Nanobody variants against a VapC family toxin

The target was a bacterial VapC family toxin from a type II toxin-antitoxin system.

Target sequence: MNRVVLLDTGIIGLITNPKRAPESLACNCWLQTLIKAGIRVILPEIADYEVRRELLRANKIKGIKRLDELANSIEYLAITTDAMRKAALFWAQARQQGQII

Starting nanobody, numbered sequentially along the chain: QVQLQESGGGLVQAGGSLRLSCAASGRTDSLYFTGWYRQAPGKEREFVATIFIFDMTSYADSVKGRFTISRDNAKNTVYLQMNSLKPEDTAVYYCAAAKSNNPGYSVENEAAFDYWGQGTQVTVSS

Predicted structure:
Amino acid sequence: MNRVVLLDTGIIGLITNPKRAPESLACNCWLQTLIKAGIRVILPEIADYEVRRELLRANKIKGIKRLDELANSIEYLAITTDAMRKAALFWAQARQQGQII
Amino acid sequence: QVQLQESGGGLVQAGGSLRLSCAASGRTDSLYFTGWYRQAPGKEREFVATIFIFDMTSYADSVKGRFTISRDNAKNTVYLQMNSLKPEDTAVYYCAAAKSNNPGYSVENEAAFDYWGQGTQVTVSS
Repeated sequence: MNRVVLLDTGIIGLITNPKRAPESLACNCWLQTLIKAGIRVILPEIADYEVRRELLRANKIKGIKRLDELANSIEYLAITTDAMRKAALFWAQARQQGQII
Repeated sequence: QVQLQESGGGLVQAGGSLRLSCAASGRTDSLYFTGWYRQAPGKEREFVATIFIFDMTSYADSVKGRFTISRDNAKNTVYLQMNSLKPEDTAVYYCAAAKSNNPGYSVENEAAFDYWGQGTQVTVSS
């Protein structure tokens, strides 16, 4: 049975952090363990976008380079047009509900 | 397709050093990891070393501390620096590369690799 791990925004933030903070080091060791074991590690495009916009906003050039290397080195899950349209609908519904409530 | 060409093999005395090179050509932009395997006469091919994302590495226990895998992405070349060579290191050394980041196998399992070189002979005399 092939195991699959989808990376979330928080984990990607730790992986792309060039600082040697203990949490970032531990997260990179965890990533290495998964890859060594042959577990599918997947970078979702939406998570890439969310981390990338924060790194760009904060001018984190080294972080961007590490994110690019990650995106080129593991399986990348592209967002389909249908998925993006549903995400836009959910976003709009949430803002309409928040405005009413 | 990807083609892998090993070089740097030869005859060396015990305690000596060699550096193997694996030059990749073709569509190399999607190679996920690259490794070295070796096969001694009459034995099964065995894992030696792998280099993957962020230059993370893995080594067989028998070569840890003596061998170092590295790469030069500008030259599409992976190196195996072999120090403190022993007669037991005598084998044909194969370069291997994985195109898919979803092989379903450990990076230490030869089934994970899609492309293989023809091999280079390393002979360590006592």

All structures were computed rather than measured, so every effect on binding is a prediction.

1. The first mutant combined F52G and F54T in CDR2 and was predicted to destabilize the complex severely. In the starting nanobody, Phe52 lay against target Gln32, Ile35 and Lys36, while Phe54 contacted target Ile15, Arg66, Glu69 and Leu70 and made a backbone hydrogen bond to Glu69. The mutant could not be placed reliably on the target. Losing two aromatic rings probably removed much of the nonpolar packing, although their separate contributions were not resolved.

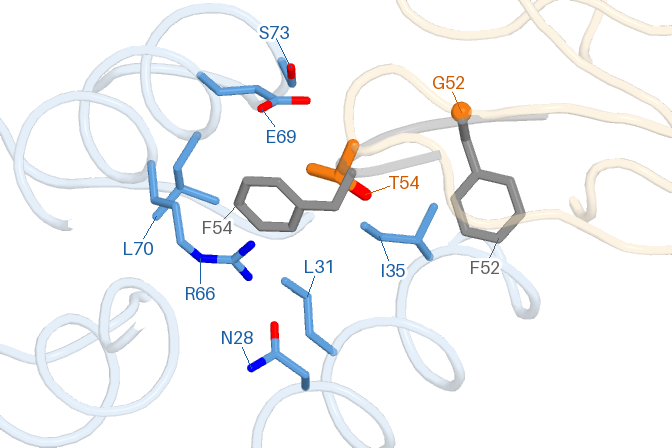
F52G and F54T laid onto the parent pose near target Ile35, Arg66, Glu69 and Leu70, with old side chains gray, new ones orange and target residues blue. Here and below, any dashes link polar atoms that lie close in one sampled model; the discussion ignores those that don't recur across predictions.

2. S106F, in CDR3, was predicted to be harmful. Ser106 had formed a hydrogen bond to the backbone of target Lys36, and the mutant had no well-defined binding position. Phenylalanine lacks the hydroxyl for that bond, and its ring may also have been too large to sit so near the target's main chain.

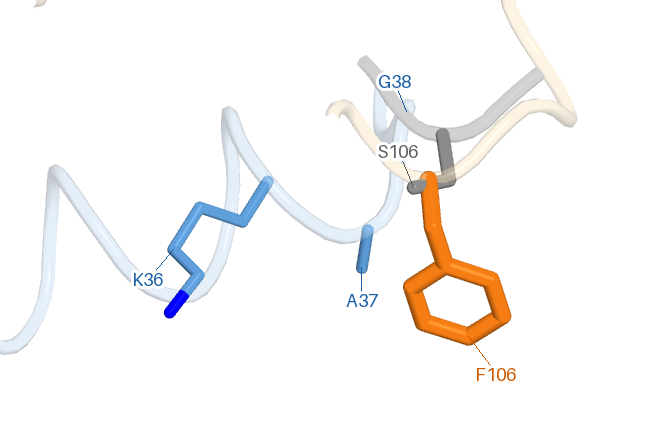
S106F beside target Lys36, Ala37 and Gly38.

3. For F52N, the prediction was a strongly destabilized complex. No dependable model showed where Asn52 would sit. A short polar amide was probably a poor replacement for a ring covering target Ile35 and the aliphatic parts of Gln32 and Lys36, even with the binder's Phe54 still present.

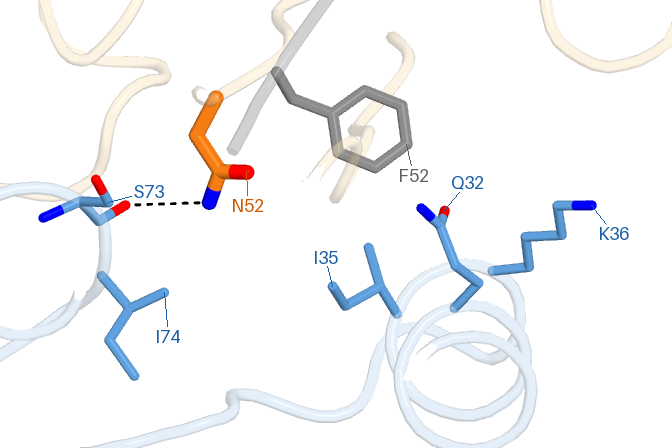
F52N with target Gln32, Ile35 and Lys36.

4. The CDR2 substitution I53V was predicted to stabilize the complex, and this mutant became the parent sequence. Val53 rested against target Leu70 and Ser73, just as Ile53 had. Valine kept the branched, nonpolar character with one carbon fewer, but the unchanged contacts did not explain the gain.

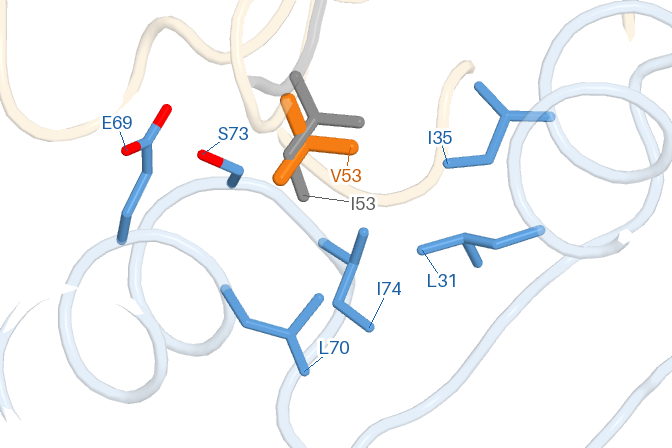
I53V with target Leu31, Ile35, Leu70 and Ser73.

5. V53T was predicted to be very harmful. Whereas Val53 had contacted target Leu70 and Ser73, the mutant's placement was uncertain. Threonine has nearly the shape of valine, with a hydroxyl in place of one methyl, so the likely cost was burying a polar group next to the target's leucine.

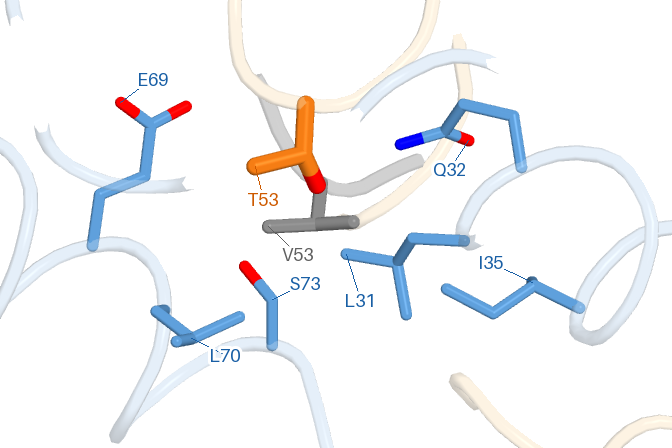
V53T near target Ile35, Leu70 and Ser73.

6. In CDR3, N101Y was predicted to destabilize the complex. In the parent sequence, Asn101 only grazed target Arg40. Tyr101 reached target Ile35, Gly38 and Ile39, hydrogen-bonded to the backbones of the latter two, and made a main-chain hydrogen bond with target Ser73. Meanwhile, binder Phe52 lost its contact with target Lys36. Accommodating the ring may have disturbed neighboring packing, but the richer contacts gave no clear reason for the decline.

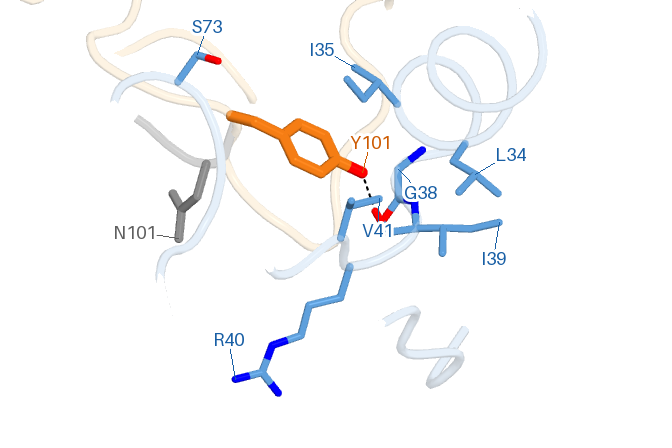
N101Y, with the old binder laid onto the new pose, near target Ile35, Gly38, Ile39 and Ser73.

7. The F54N mutant was predicted to destabilize the complex greatly. It yielded no trustworthy bound arrangement to compare with the fit of Phe54 among target Ile15, Arg66, Glu69 and Leu70. Asparagine could in principle keep the backbone hydrogen bond to Glu69, so the missing ring was the more likely cause.

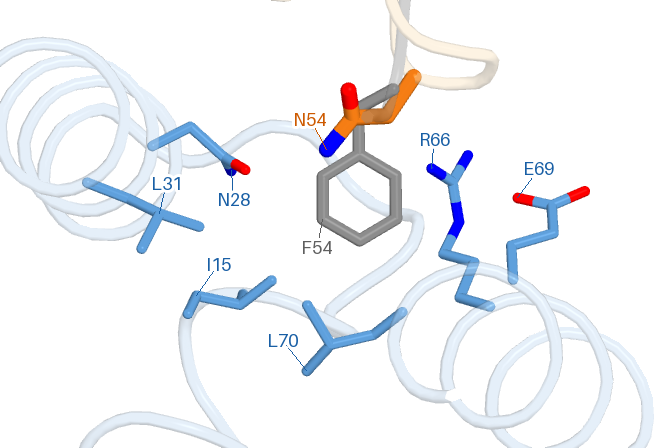
F54N among target Ile15, Arg66, Glu69 and Leu70.

8. N102R was predicted to be helpful and joined Val53 in the parent sequence. Neither Asn102 nor Arg102 held a consistent contact with the target. Elsewhere in CDR3, Asn101 gained a main-chain hydrogen bond with target Ser73 and a contact with Ile74, and binder Gly104 formed a main-chain hydrogen bond with target Gly38. The benefit therefore seemed indirect, perhaps arising from a loop conformation that better matched the target's backbone.

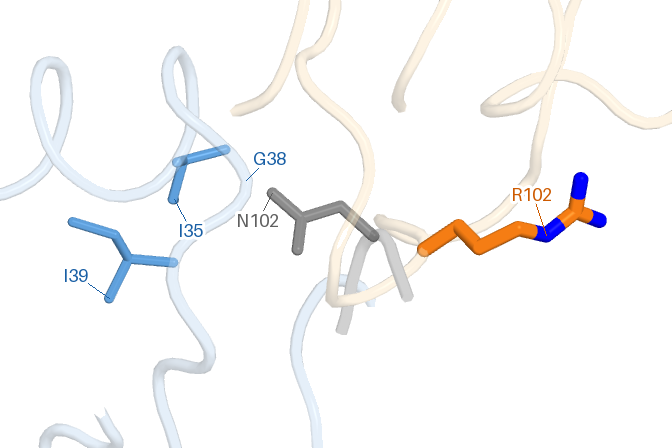
N102R with target Ile35, Gly38 and Ile39.

9. A destabilized complex was predicted for Y105R. The old and new CDR3 residues both made only glancing contact with target Gly38. Binder Met56 gained a contact with target Leu31, while binder Asn101 lost the one with target Ile74. These shifts suggested some repositioning but did not clearly account for the result.

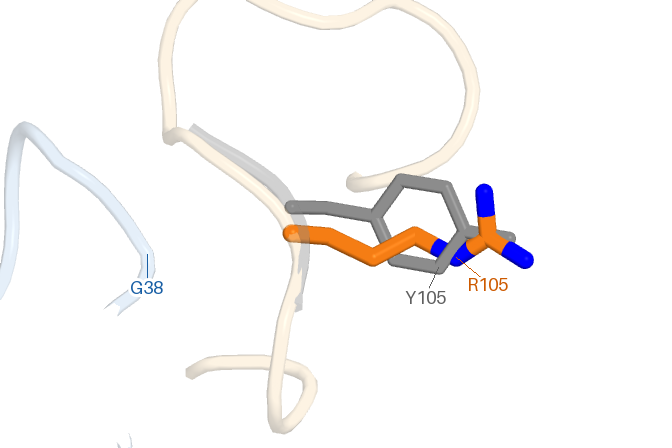
Y105R beside target Gly38.

10. V107K was predicted to be highly harmful. Val107, in CDR3, had packed against target Ile35 and Lys36 and shared a main-chain hydrogen bond with Lys36. Modeling did not settle on a position for the mutant. A long, positively charged side chain was probably ill suited to a site formed by an isoleucine and another lysine.

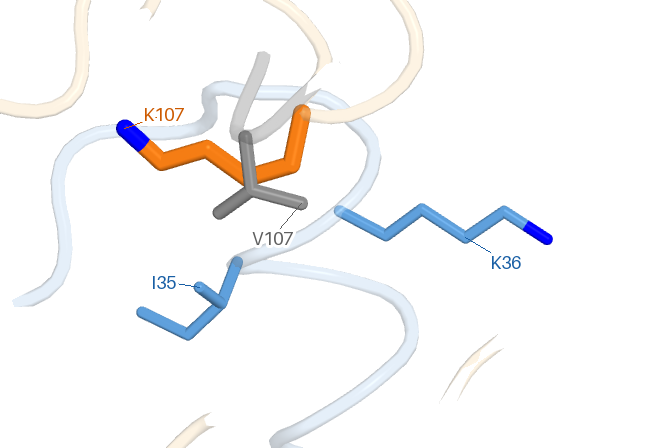
V107K with target Ile35 and Lys36.

11. Together, N101F and V107L were predicted to destabilize the complex severely. Asn101 had bonded to the backbone of target Ser73 and touched Ile74, while binder Val107 sat against target Ile35 and Lys36. The double mutant's contacts could not be established. Both substitutions added bulk, making crowding plausible, but neither could be blamed individually.

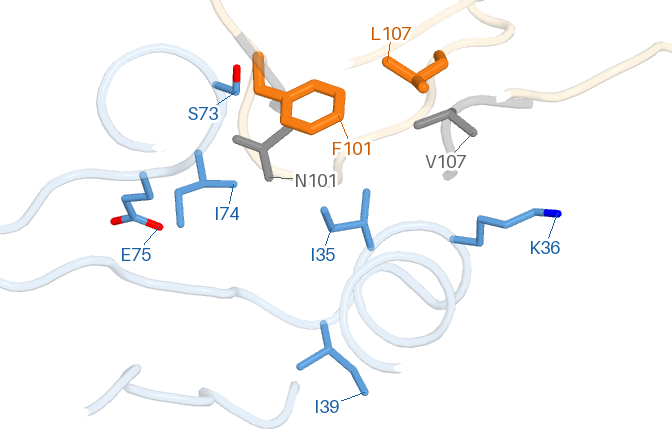
N101F and V107L near target Ile35, Lys36, Ser73 and Ile74.

12. With F54Q, the predicted effect was very harmful. No reliable complex emerged once the ring against target Ile15 and Leu70 was gone. Glutamine reaches one methylene further than asparagine yet also fared badly, suggesting that this site needed a broad nonpolar surface that neither amide could supply.

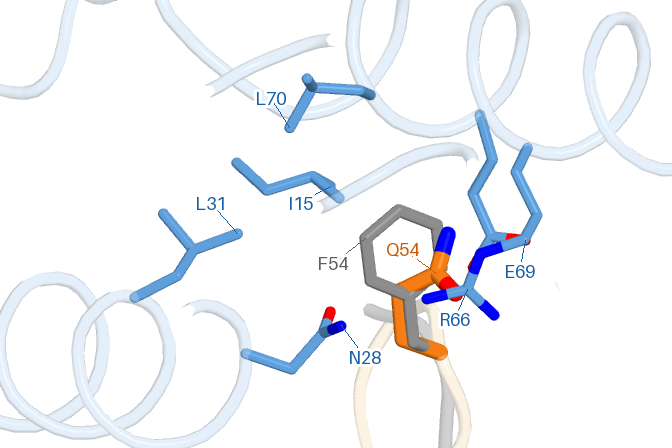
F54Q laid onto the parent pose among target Ile15, Arg66, Glu69 and Leu70.

13. The mutant carrying P103G and Y105K was predicted to stabilize the complex, and both substitutions entered the parent sequence. Pro103 had leaned on target Arg40, whereas Gly103 only brushed target Asn2, Arg40 and Glu75. Lys105 kept the tyrosine's marginal contact with target Gly38 and added an equally faint one with Ile35. Binder Met56 gained target Leu31, but binder Phe33 lost target Ile35, binder Asn101 lost target Ile74, and the hydrogen bond between binder Gly104 and target Gly38 disappeared. The contacts did not explain the improvement. CDR3 may have relaxed, although neither substitution was tested alone.

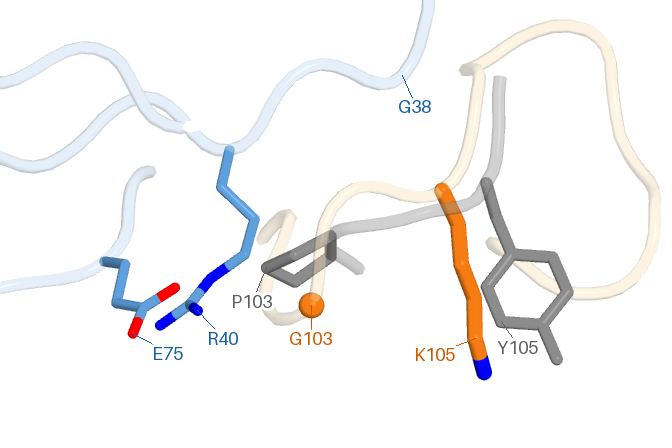
P103G and Y105K with target Gly38, Arg40 and Glu75.

14. V53K was predicted to destabilize the complex strongly. Val53 now lay against target Glu69 and Ser73, and the lysine mutant could not be positioned with confidence. The nearby glutamate might have offered a salt bridge, but this result, like that for threonine, pointed to a site that favored a nonpolar side chain.

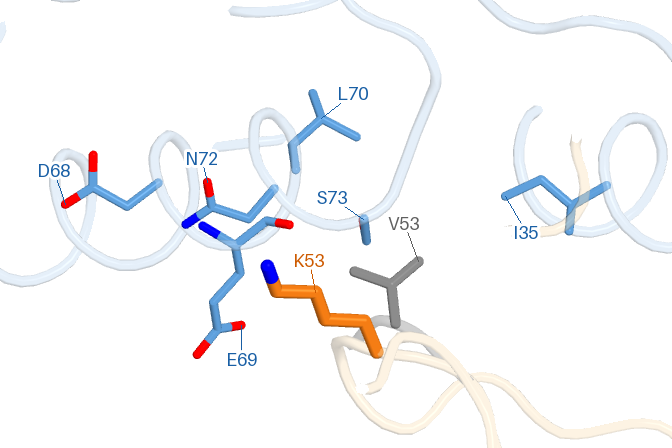
V53K laid onto the parent pose near target Ile35, Glu69, Leu70 and Ser73.

15. V53I, which restored the starting residue, was predicted to be helpful and was carried forward. Ile53 contacted target Ile35, where valine had contacted Glu69 and Ser73. Binder Val107 also gained a contact with target Ile35, while binder Phe52 lost one with target Lys36. Valine had been preferred in mutant 4, so the intervening CDR3 substitutions may have changed the fit enough for isoleucine to join a nonpolar cluster around Ile35.

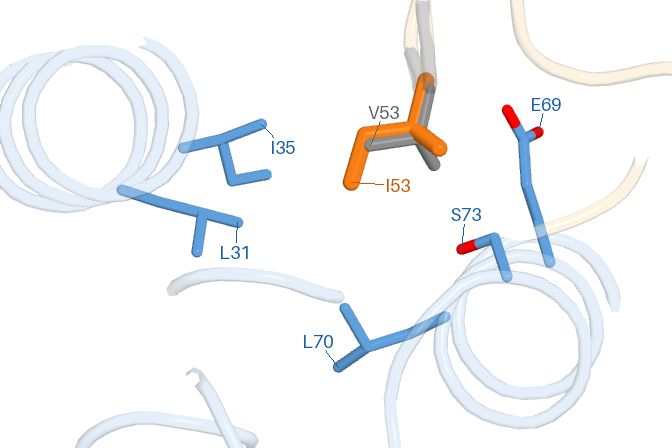
V53I with target Ile35, Glu69, Leu70 and Ser73.

16. On its own, N101F was predicted to be harmful. Phe101 kept the asparagine's main-chain hydrogen bond with target Ser73 and added contacts with target Ile35, Gly38 and Ile39. Binder Gly104 also regained its bond with target Gly38. As with tyrosine, an aromatic ring here added contacts without improving the prediction, possibly because of strain that the contacts did not reveal.

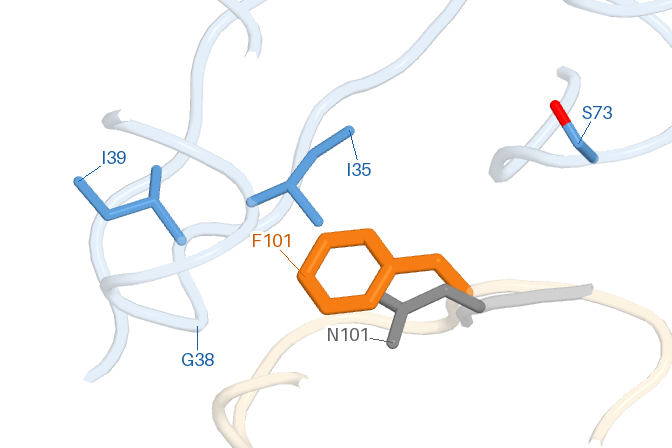
N101F near target Ile35, Gly38, Ile39 and Ser73.

17. The CDR3 substitution K99M was predicted to be harmless, with no clear benefit, and the parent sequence kept Lys99. Both lysine and methionine only skimmed target Asn72 and Ser73. The position appeared peripheral enough that removing its charge mattered little.

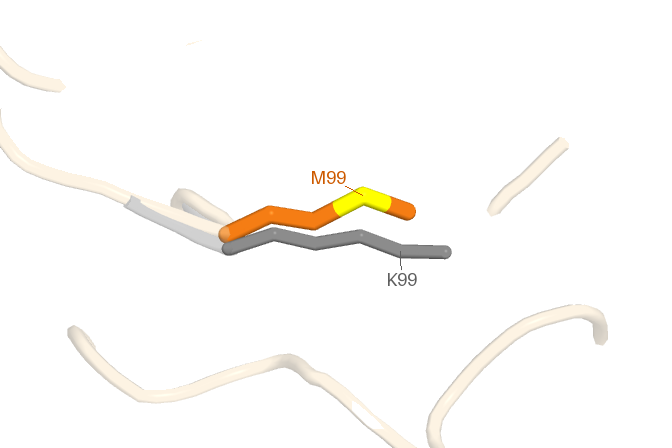
K99M, with no target residue close enough to be drawn.

The best design overall was mutant 15, predicted to form a far more stable complex than the starting nanobody, with a confidently modeled interface. It carried N102R, P103G and Y105K, position 53 having returned to isoleucine.

Final sequence: QVQLQESGGGLVQAGGSLRLSCAASGRTDSLYFTGWYRQAPGKEREFVATIFIFDMTSYADSVKGRFTISRDNAKNTVYLQMNSLKPEDTAVYYCAAAKSNRGGKSVENEAAFDYWGQGTQVTVSS

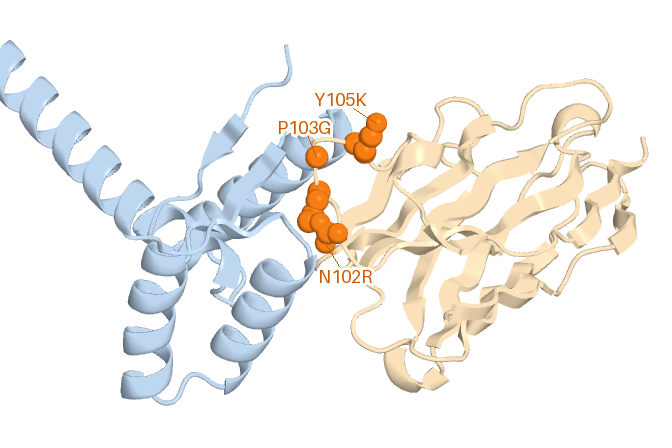
The whole final complex, with the target pale blue, the binder pale orange and the side chains changed by N102R, P103G and Y105K as orange spheres.

Against this target, the predictions favored a nonpolar CDR2 core laid across the helices. Phenylalanine was preferred at binder position 52, against target Gln32 and Ile35, and at 54, among target Ile15, Arg66, Glu69 and Leu70. Position 53 called for a branched hydrocarbon, with the choice of isoleucine or valine apparently depending on CDR3. Around this core, binder Met56 covered target Asn28, Leu31 and Gln32, and binder Tyr32 met target Glu69, Asn72 and Ser73, though neither was varied.

In CDR3, the predictions favored compact residues close to the target: Asn101 pairing through its main chain with target Ser73, Ser106 bonding to the backbone of target Lys36, and Val107 lying against target Ile35 and Lys36. Room for improvement lay in the loosely engaged stretch between them, where Arg102 and the combination of Gly103 and Lys105 were preferred. Positive charge alone did not seem sufficient, since Arg105 was unfavorable. The predictions argued against polar or charged replacements at binder positions 52 to 54, lysine at 107, and aromatic rings at 101 or 106, even where a ring added contacts.